# Tuning an antibody Fv against phosphopantetheine adenylyltransferase

The surface covered by this antibody is a mixture of helices and loops, with hydrophobic side chains lying among polar and charged ones. It belongs to phosphopantetheine adenylyltransferase from Actinomycetes, an enzyme of coenzyme A synthesis.

Target sequence: MRVCCPGSFDPVTNGHIDVFTRAARMFDEVTVLVTYNPNKSGLFTPQERIDLIQGALADHGGPEVSKITVDTWDSLLVDYLSDHEIPALVKGLRSSLDYEYELPMAQMNQRLTGVDTFFLLTDPKYGYVSSSICKEVAKYGGDVHGLLPENVADAVAERYRAD

Starting Fv: VH: EVQLVESGGGLVQPGGSLRLSCAASGFTVSYYSMHWVRQATGKGLEWVSGIYAGGVTEYPDSVKGRFTISRENAKNSLYLQMNSLRAGDTAVYYCARDPDMFTLEYLGFDVWGQGTTVTVSS VL: DIQMTQSPSTLSASVGDRVTITCRASQSVGLVLAWYQQKPGKAPKLLIYKASSLESGVPSRFSGSGSGTEFTLTISSLQPDDFATYYCKQESLISTFGQGTKVEIK

Predicted structure:
């Protein structure tokens, strides 16, 4: 079965990489889909996000990485899934608050597209890691190594220094 | 440029009907969730209808059965059909855009029109 | 339906003051909360989405925090442009606004 891990990944975190690689061990093919909101700017461009994810996966290694494709899409998620014949999404959950946010979105997708969502529990050591928290820490000069893949932590630090 | 322009407001008697229009430019209406929000003079905001990408519609109990949201993709427009109007429906009516379906993230109502006024005389 | 209650209903403040507005939900809304600013005769403007994320073009003196049932909008140093009414909104298939908080010149 083909599955999709959609998200902004601005930037990708160690928690995300854990979910991608666990999905790749359980399913035949995993597409990591960098979705962007055409109405919002992010810290990284979609291509930068792809490059960072690919670098992080290469550094992670393991045989399951060969089953992961990273792509981007600038329109409705449903159109991508239909075009690529992907029947399900996979998302990580760190906490009950993630579930409270993700459940209504999963129900909406199912109602609008018929696509189901699988949830994977994030490794507890990543339970406090989000793109938003890491950006906030880095914005005020904090160190994000250990929270983000090494290449991503370096890129975040450089981006906020250049701002 | 992204813009929403409401029209069709006016004076109407209780029990009457009115149809509001919202013309969108700078984006394709069918790619977004679209909403109507009203505000009576000196009062707060009240959400009164939404149409989601894929065509699902929702209403609060206060207007359910009386109001119908729709869109016409060929005209890039959103509509609100209001029937059985009451004095309590007197308000400025805004249309608003919601980009939540692009990214699976809650993004709020990012674009609003300037509103059209509906007055239901009692 | 989920009720959203803001406090205070009105507050008076001076330029430079730190302003805090609270929004309470009748049941948990997780992080699905936004803040809007409205000036007289104008349409609302999105400030904060997903409880704490700043909308593009909104000044950094605005910040949001909270989750579940309690949320806070903070203006770190009030400016003349910030005298307005502020609304929180939860979103599910049914959206609900708070009653609003009017920030006035002291």
């Amino acid at each position: 079965m083909r599955v999709c891990c959609p998200g902004s990944f601005d930037p990708v975190t160690n928690g995300h990489i854990d979910v991608f690689t666990r999905a790749a061990r359980m399913f035949d093919e995993v597409t990591v889909l960098v979705t962007y909101n055409p109405n919002k700017s992010g810290l990284f461009t979609p291509q930068e996000r792809i490059d960072l994810i690919q670098g992080a996966l290469a550094d992670h290694g393991g045989p399951e990485v060969s089953k992961i494709t990273v792509d981007t899409w600038d329109s409705l998620l449903v159109d991508y899934l239909s075009d690529h014949e992907i029947p399900a999404l996979v998302k990580g959950l760190r906490s009950s608050l993630d579930y409270e946010y993700e459940l209504p979105m999963a129900q909406m997708n199912q109602r609008l597209t018929g696509v189901d969502t699988f949830f994977l529990l994030t490794d507890p050591k990543y339970g406090y890691v989000s793109s938003s928290i890491c950006k906030e820490v880095a914005k005020y000069g904090g160190d994000v190594h250990g929270l983000l893949p090494e290449n991503v932590a370096d890129a975040v630090a450089e981006r906020y220094r250049a701002d | 440029e992204v813009q929403l322009v409401e029209s069709g407001g006016g004076l109407v008697q209780p029990g009457g009907s009115l149809r509001l229009s919202c013309a969108a430019s700078g984006f394709t209406v069918s790619y977004y969730s679209m909403h109507w929000v009203r505000q009576a003079t000196g009062k707060g905001l009240e959400w009164v209808s939404g149409i989601y990408a894929g065509g699902v519609t929702e209403y609060p109990d206060s207007v359910k059965g009386r109001f119908t949201i729709s869109r016409e993709n060929a005209k890039n427009s959103l509509y609100l059909q209001m029937n059985s109007l009451r004095a309590g429906d007197t308000a400025v009516y805004y249309c608003a855009r919601d980009p939540d379906m692009f990214t699976l993230e809650y993004l709020g109502f990012d674009v609003w029109g300037q509103g059209t006024t509906v007055t239901v005389s009692s | 339906d989920i009720q959203m209650t803001q406090s205070p209903s009105t507050l008076s403040a001076s330029v430079g003051d730190r302003v805090t507005i609270t929004c309470r939900a009748s049941q948990s809304v997780g992080l699905v909360l936004a803040w809007y600013q409205q000036k007289p005769g104008k349409a609302p403007k999105l400030l904060i989405y997903k409880a704490s994320s700043l909308e593009s073009g909104v000044p950094s003196r605005f910040s949001g925090s909270g989750s579940g049932t309690e949320f806070t909008l903070t203006i770190s140093s009030l400016q003349p442009d910030d005298f307005a009414t502020y609304y929180c909104k939860q979103e599910s298939l049914i959206s609900t606004f708070g009653q609003g908080t009017k920030v006035e010149i002291k």

Nothing here was measured: the structures were computed, and each outcome came from comparing modelled interfaces. Every mutant was built on the best design so far, called the template, and judged against it. Antibody residues carry H: for the heavy chain or L: for the light chain, while residues without a prefix belong to the target. Numbering runs sequentially along each chain and follows no antibody scheme.

## 1. H:L104I and L:L93N

Once H:L104I in CDR-H3 and L:L93N in CDR-L3 were in the sequence, predicted affinity was lower. One replacement moved a side-chain branch closer to the backbone, and the other made a hydrophobic position polar. Neither the starting Fv nor the mutant could be placed reliably on the target, so contacts offered no explanation. The starting Fv remained the template.

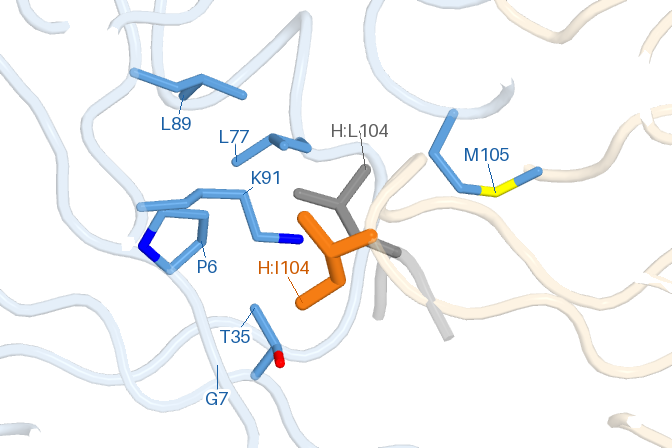
H:L104I near target L77, K91 and M105, with the old side chain gray, the new one orange and target residues blue. Dashes in these pictures mark polar contacts in a single prediction; some don't hold up in repeat predictions, and the text doesn't count them.

## 2. H:A53F and H:R97S

The mutant with H:A53F in CDR-H2 and H:R97S in CDR-H3 was predicted to bind about as well as the template. The new phenylalanine lay against L76, V78 and T113, a plausible setting for an aromatic ring, while the serine made no lasting contact. The template's uncertain placement left no earlier contacts to compare, and the pair was not kept.

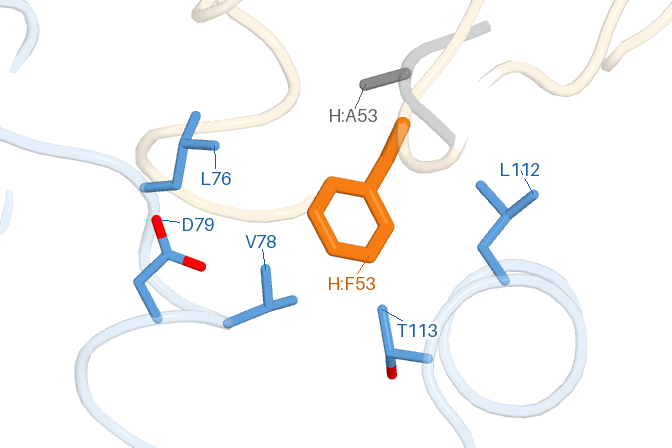
H:A53F beside target L76, V78 and T113.

## 3. H:G54D and L:G30E

H:G54D in CDR-H2, together with L:G30E in CDR-L1, impaired predicted binding. Each exchanged a flexible glycine for an acidic residue. With no dependable model of either complex, the cause stayed unknown, and both glycines were retained.

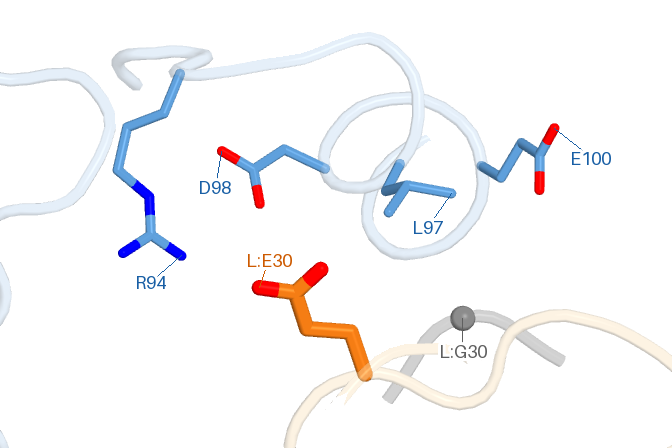
L:G30E near target R94, L97, D98 and E100.

## 4. H:Y31N and H:F102M

When we introduced H:Y31N in CDR-H1 and H:F102M in CDR-H3, we saw far tighter predicted binding. The Fv now settled into a defined position, with H:N31 against S75 and H:M102 against D74 and S75. A small amide and a flexible methionine may have fitted this polar loop more easily than rigid rings, although this mutant alone could not divide the credit. It became the template.

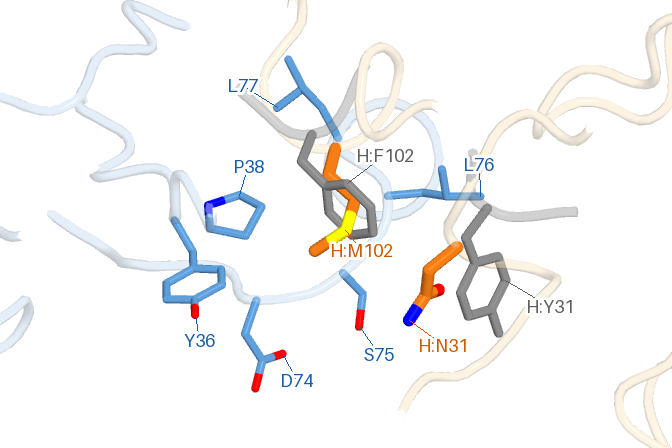
H:F102M and H:Y31N by target D74, S75 and L76.

## 5. H:V56I

With H:V56I in CDR-H2, predicted affinity was essentially unchanged. Valine had rested on L112, and isoleucine did the same. The extra carbon apparently added little to this hydrophobic contact, so valine stayed.

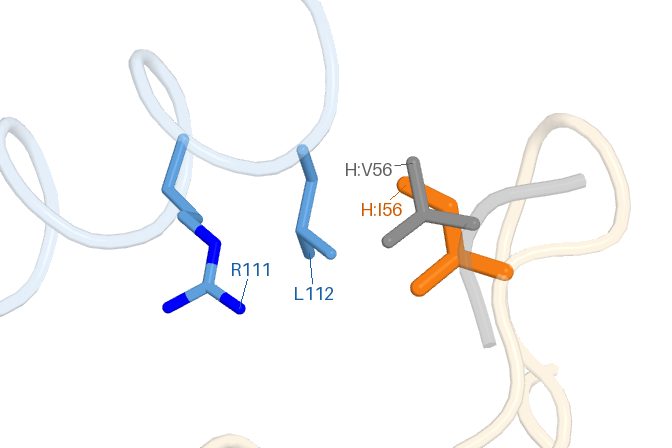
H:V56I next to target R111 and L112.

## 6. H:M102F

Compared with the template, the H:M102F mutant bound more weakly in the model. Methionine had touched D74 and S75, whereas the restored phenylalanine touched P38 and S75. Contacts also vanished between H:N31 and S75, H:A53 and L76, and H:L104 and M105.

This single reversal showed that methionine contributed to the earlier predicted gain, perhaps because its flexibility let the neighboring residues sit closer. H:M102 was kept.

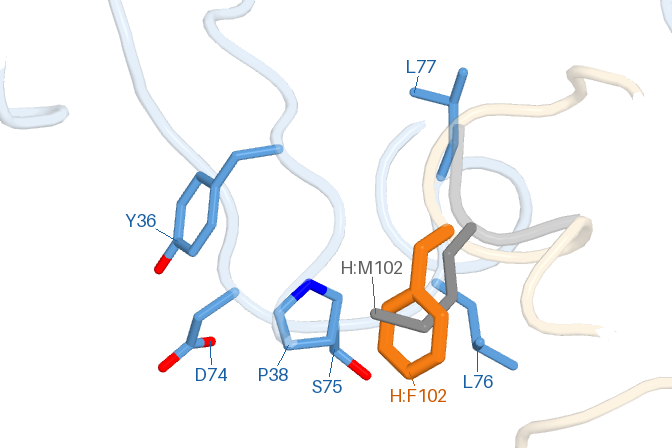
H:M102F among target P38, D74 and S75.

## 7. H:M101L and H:Y106V

H:M101L and H:Y106V, both in CDR-H3, were predicted to impair binding. H:M101 had packed on L112 and formed a main-chain hydrogen bond with L77, but leucine touched only L76. H:Y106 had spread across Y101, P104, M105 and M108, also hydrogen bonding to the backbone of P104 and M105. Valine kept just the M105 packing and the bond from its own backbone to Y101.

H:N31 gained a hydrogen bond to S75, while H:L104 lost M105. Shorter reach at either replaced position could have explained the decline, and the template stood.

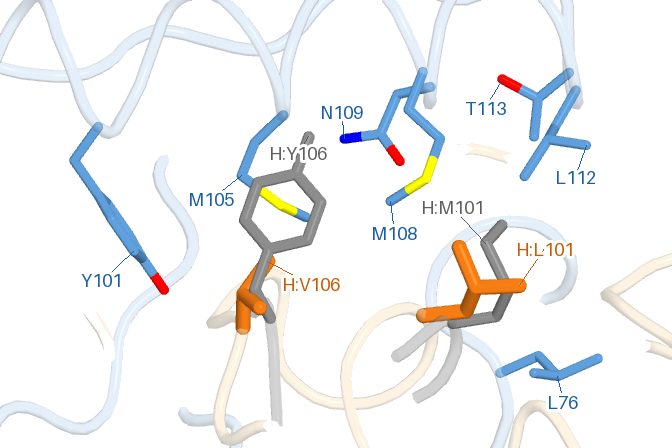
H:Y106V and H:M101L with target L76, Y101, M105, M108 and L112.

## 8. H:D100N and L:L93Y

When we introduced H:D100N in CDR-H3 along with L:L93Y, the model showed looser binding. H:D100 had only grazed M108, and asparagine brushed M105 and M108 just as lightly. L:L93 had nestled against M108, R111 and L112, of which tyrosine retained only R111.

H:L104 picked up P6 but lost M105, H:N31 left S75, and H:M101 left L112. The bulky ring may have shifted the Fv, though the lost charge could also have mattered. Neither replacement was adopted.

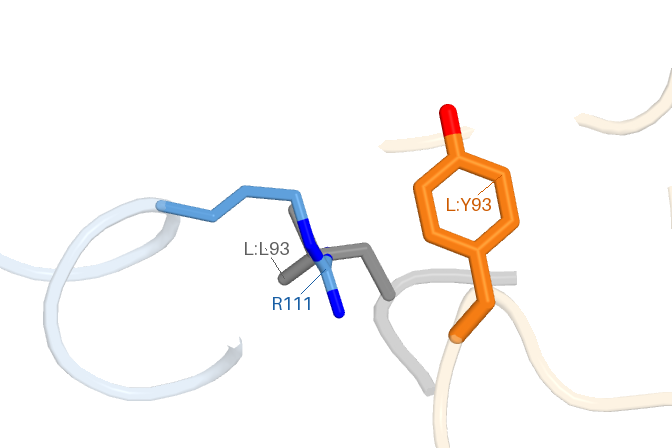
L:L93Y beside target R111, with the old binder laid onto the new pose.

## 9. L:L93I

Once L:L93I was in place, predicted affinity stayed about level. Isoleucine touched M108, R111 and L112 just as leucine had, suggesting that this helical patch accepted either aliphatic shape. The template kept its leucine.

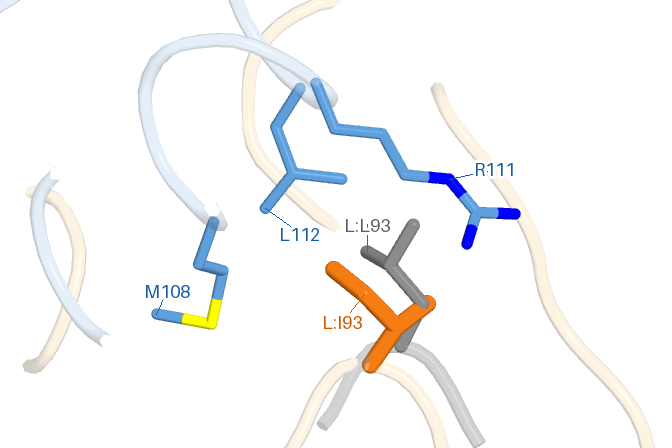
L:L93I against target M108, R111 and L112.

## 10. H:A53K and H:Y106D

Set against the template, the mutant carrying H:A53K and H:Y106D was predicted to bind far more weakly. Alanine had touched L76, and tyrosine had covered the helix from Y101 to M108, but the mutant had no reliable placement at all. Both replacements brought charge to largely hydrophobic surroundings, and aspartate offered little carbon for packing. Either might have been responsible, and both were dropped.

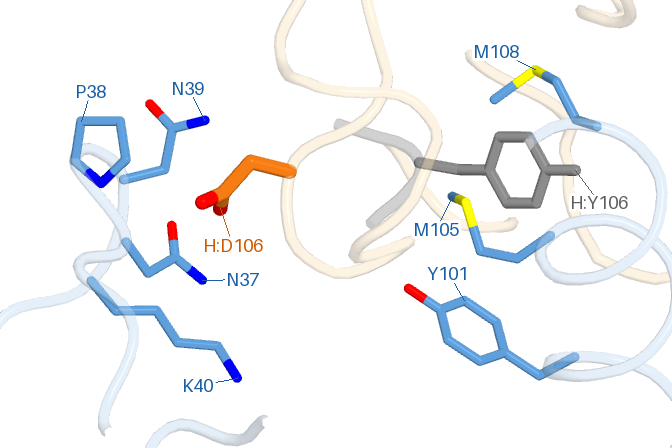
H:Y106D near target Y101, M105 and M108, with the mutant laid onto the earlier design's pose.

## 11. H:E58W and H:Y106K

H:E58W in CDR-H2, combined with H:Y106K, severely impaired predicted binding. H:E58 had formed a salt bridge with R111, which tryptophan could not reproduce, and lysine removed the ring that lay along the helix. The complex again became too uncertain to read, so the loss could not be pinned on lysine or tryptophan alone. The template was unchanged.

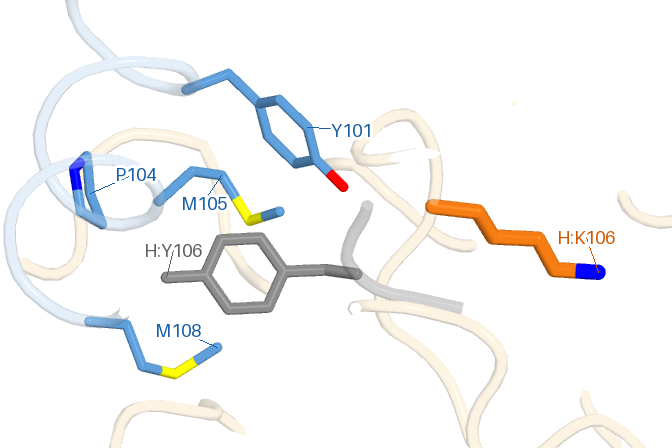
H:Y106K near target Y101, P104, M105 and M108.

## 12. L:S92L

When we introduced L:S92L in CDR-L3, we saw tighter predicted binding. Serine had made no persistent contact, whereas leucine reached P104. Covering the nonpolar proline ring probably outweighed the contact that neighboring L:L93 lost with L112. This mutant became the template.

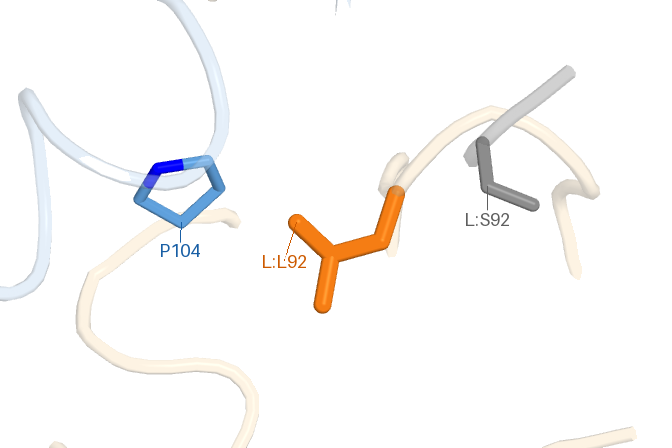
L:S92L next to target P104.

## 13. H:Y52S and H:L104W

With H:Y52S in CDR-H2 and H:L104W in the sequence, predicted affinity was far lower. H:Y52 had leaned on L112, and H:L104 had sat among L77, M105 and N109. The mutant yielded no trustworthy arrangement. Serine may have left L112 uncovered, or tryptophan may have been too large for the leucine's niche. Both were discarded.

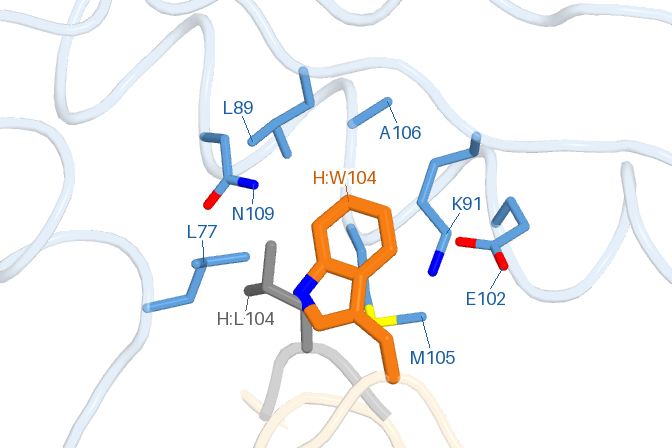
H:L104W among target L77, M105 and N109.

## 14. H:N31Y and H:V56K

Next to the template, the mutant with H:N31Y and H:V56K was a far weaker binder in the model. Tyrosine still touched S75, as asparagine had. Lysine preserved valine's L112 contact and hydrogen bonded to the backbone of R111, but brought its positive charge close to that arginine's.

CDR-H3 also loosened: H:M101 lost its main-chain bond with L77, and H:M102 lost P38 and D74. Charge repulsion and the returning ring were both plausible causes, and the template was retained.

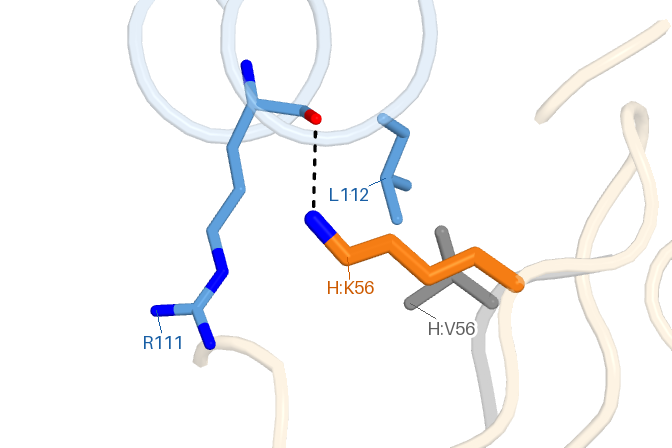
H:V56K beside target R111 and L112.

## 15. H:Y106R

H:Y106R improved predicted binding. In this template, tyrosine had packed on Y101, P104 and M105 and hydrogen bonded to the M105 backbone. Arginine instead lay along M105 and M108, preserving the bond from its own backbone to Y101.

Elsewhere, H:M101 reached L76, H:E105 reached Y101, and H:L104 formed a backbone hydrogen bond to N109, while the H:L104–M105 and L:L92–P104 contacts disappeared. Arginine's long, flexible chain may have covered the methionines while letting CDR-H3 reseat itself. Positive charge alone was a doubtful explanation, since lysine had fared badly here, albeit alongside H:E58W. The mutant became the template.

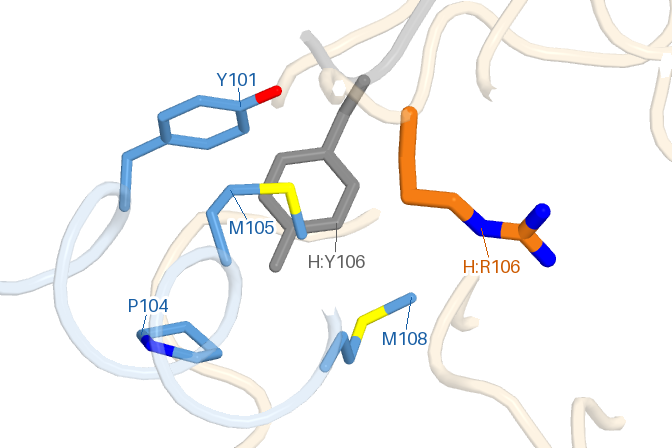
H:Y106R with target Y101, P104, M105 and M108.

## 16. H:L104M and L:L31I

When we introduced H:L104M together with L:L31I in CDR-L1, the model gave looser binding. Methionine kept leucine's contacts with L77 and N109, including the backbone bond, and extended to V78, T113 and V115. L:L31 had packed on L97, E100 and Y101, but isoleucine lost L97 and a main-chain hydrogen bond with E100.

H:N31 also left S75, and H:M101 left L76. Isoleucine's branch near the backbone may have disturbed the E100 bond, or methionine may have displaced its neighbors. The pair was not kept.

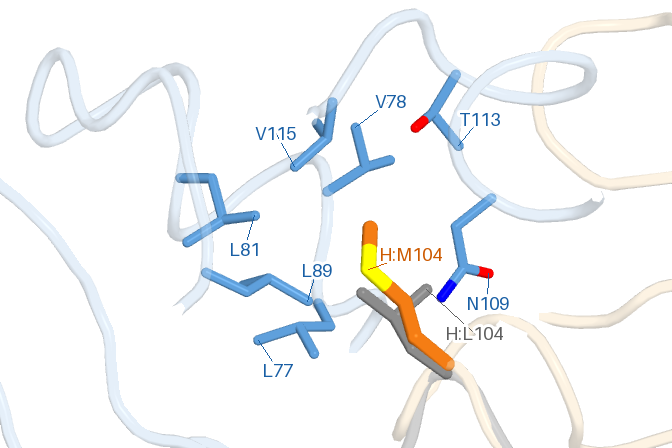
H:L104M among target L77, V78, N109, T113 and V115.

## 17. H:G54K and L:L31G

Once H:G54K and L:L31G were in the sequence, predicted affinity was higher. Lysine reached V78, presumably with its hydrocarbon stem, where glycine had made no stable contact. L:G31 gave up all of leucine's packing but, unlike isoleucine, preserved the main-chain bond with E100.

H:E105 lost Y101, while H:Y32 gained hydrogen bonds to N37 and N39, and H:D110 met K40. The Fv may have shifted toward that polar loop, though neither replacement could be credited separately. Both were carried forward.

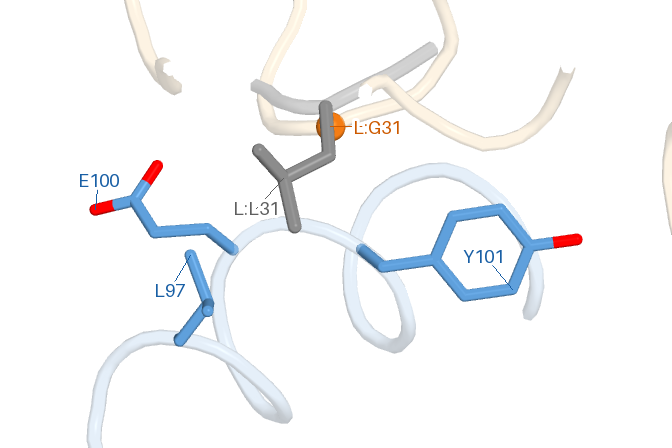
L:L31G beside target L97, E100 and Y101.

## The best design and what the target favored

The best design combined H:Y31N, H:G54K, H:F102M, H:Y106R, L:L31G and L:S92L. It had a confidently modelled interface and was predicted to bind far better than the starting Fv.

Final Fv: VH: EVQLVESGGGLVQPGGSLRLSCAASGFTVSNYSMHWVRQATGKGLEWVSGIYAKGVTEYPDSVKGRFTISRENAKNSLYLQMNSLRAGDTAVYYCARDPDMMTLERLGFDVWGQGTTVTVSS VL: DIQMTQSPSTLSASVGDRVTITCRASQSVGGVLAWYQQKPGKAPKLLIYKASSLESGVPSRFSGSGSGTEFTLTISSLQPDDFATYYCKQELLISTFGQGTKVEIK

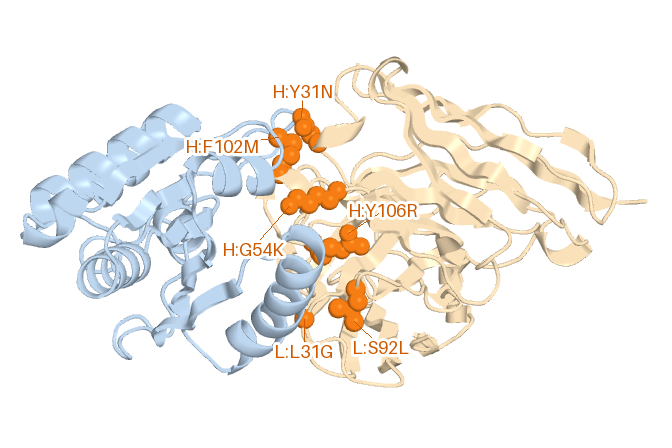
The whole final complex, with the target pale blue, the binder pale orange and side chains that differ from the start as orange spheres.

The predictions favored long, flexible side chains in CDR-H3: H:M102 against P38, D74 and S75, and H:R106 along M105 and M108. H:M101 and H:L104 added hydrophobic packing and backbone bonds to L77 and N109. Around L112, the best design kept an aromatic H:Y52 and aliphatic residues at H:56 and L:93, where isoleucine served equally well. L:V32 covered Y101, P104 and M105. Leucine was preferred to serine at L:92, although its P104 contact did not persist.

At the polar edges, the models favored matching partners: H:E58 for R111, H:D110 and L:E55 for K40, H:Y32 and H:R97 for the N37–N39 loop, and H:N31 for S75. At L:31, the backbone bond to E100 appeared to matter more than side-chain bulk.

The clearest thing to avoid was phenylalanine at H:102. Paired replacements gave less certain warnings against short side chains at H:106, large rings at H:104 or L:93, and losing the acid or adding a positive charge beside R111.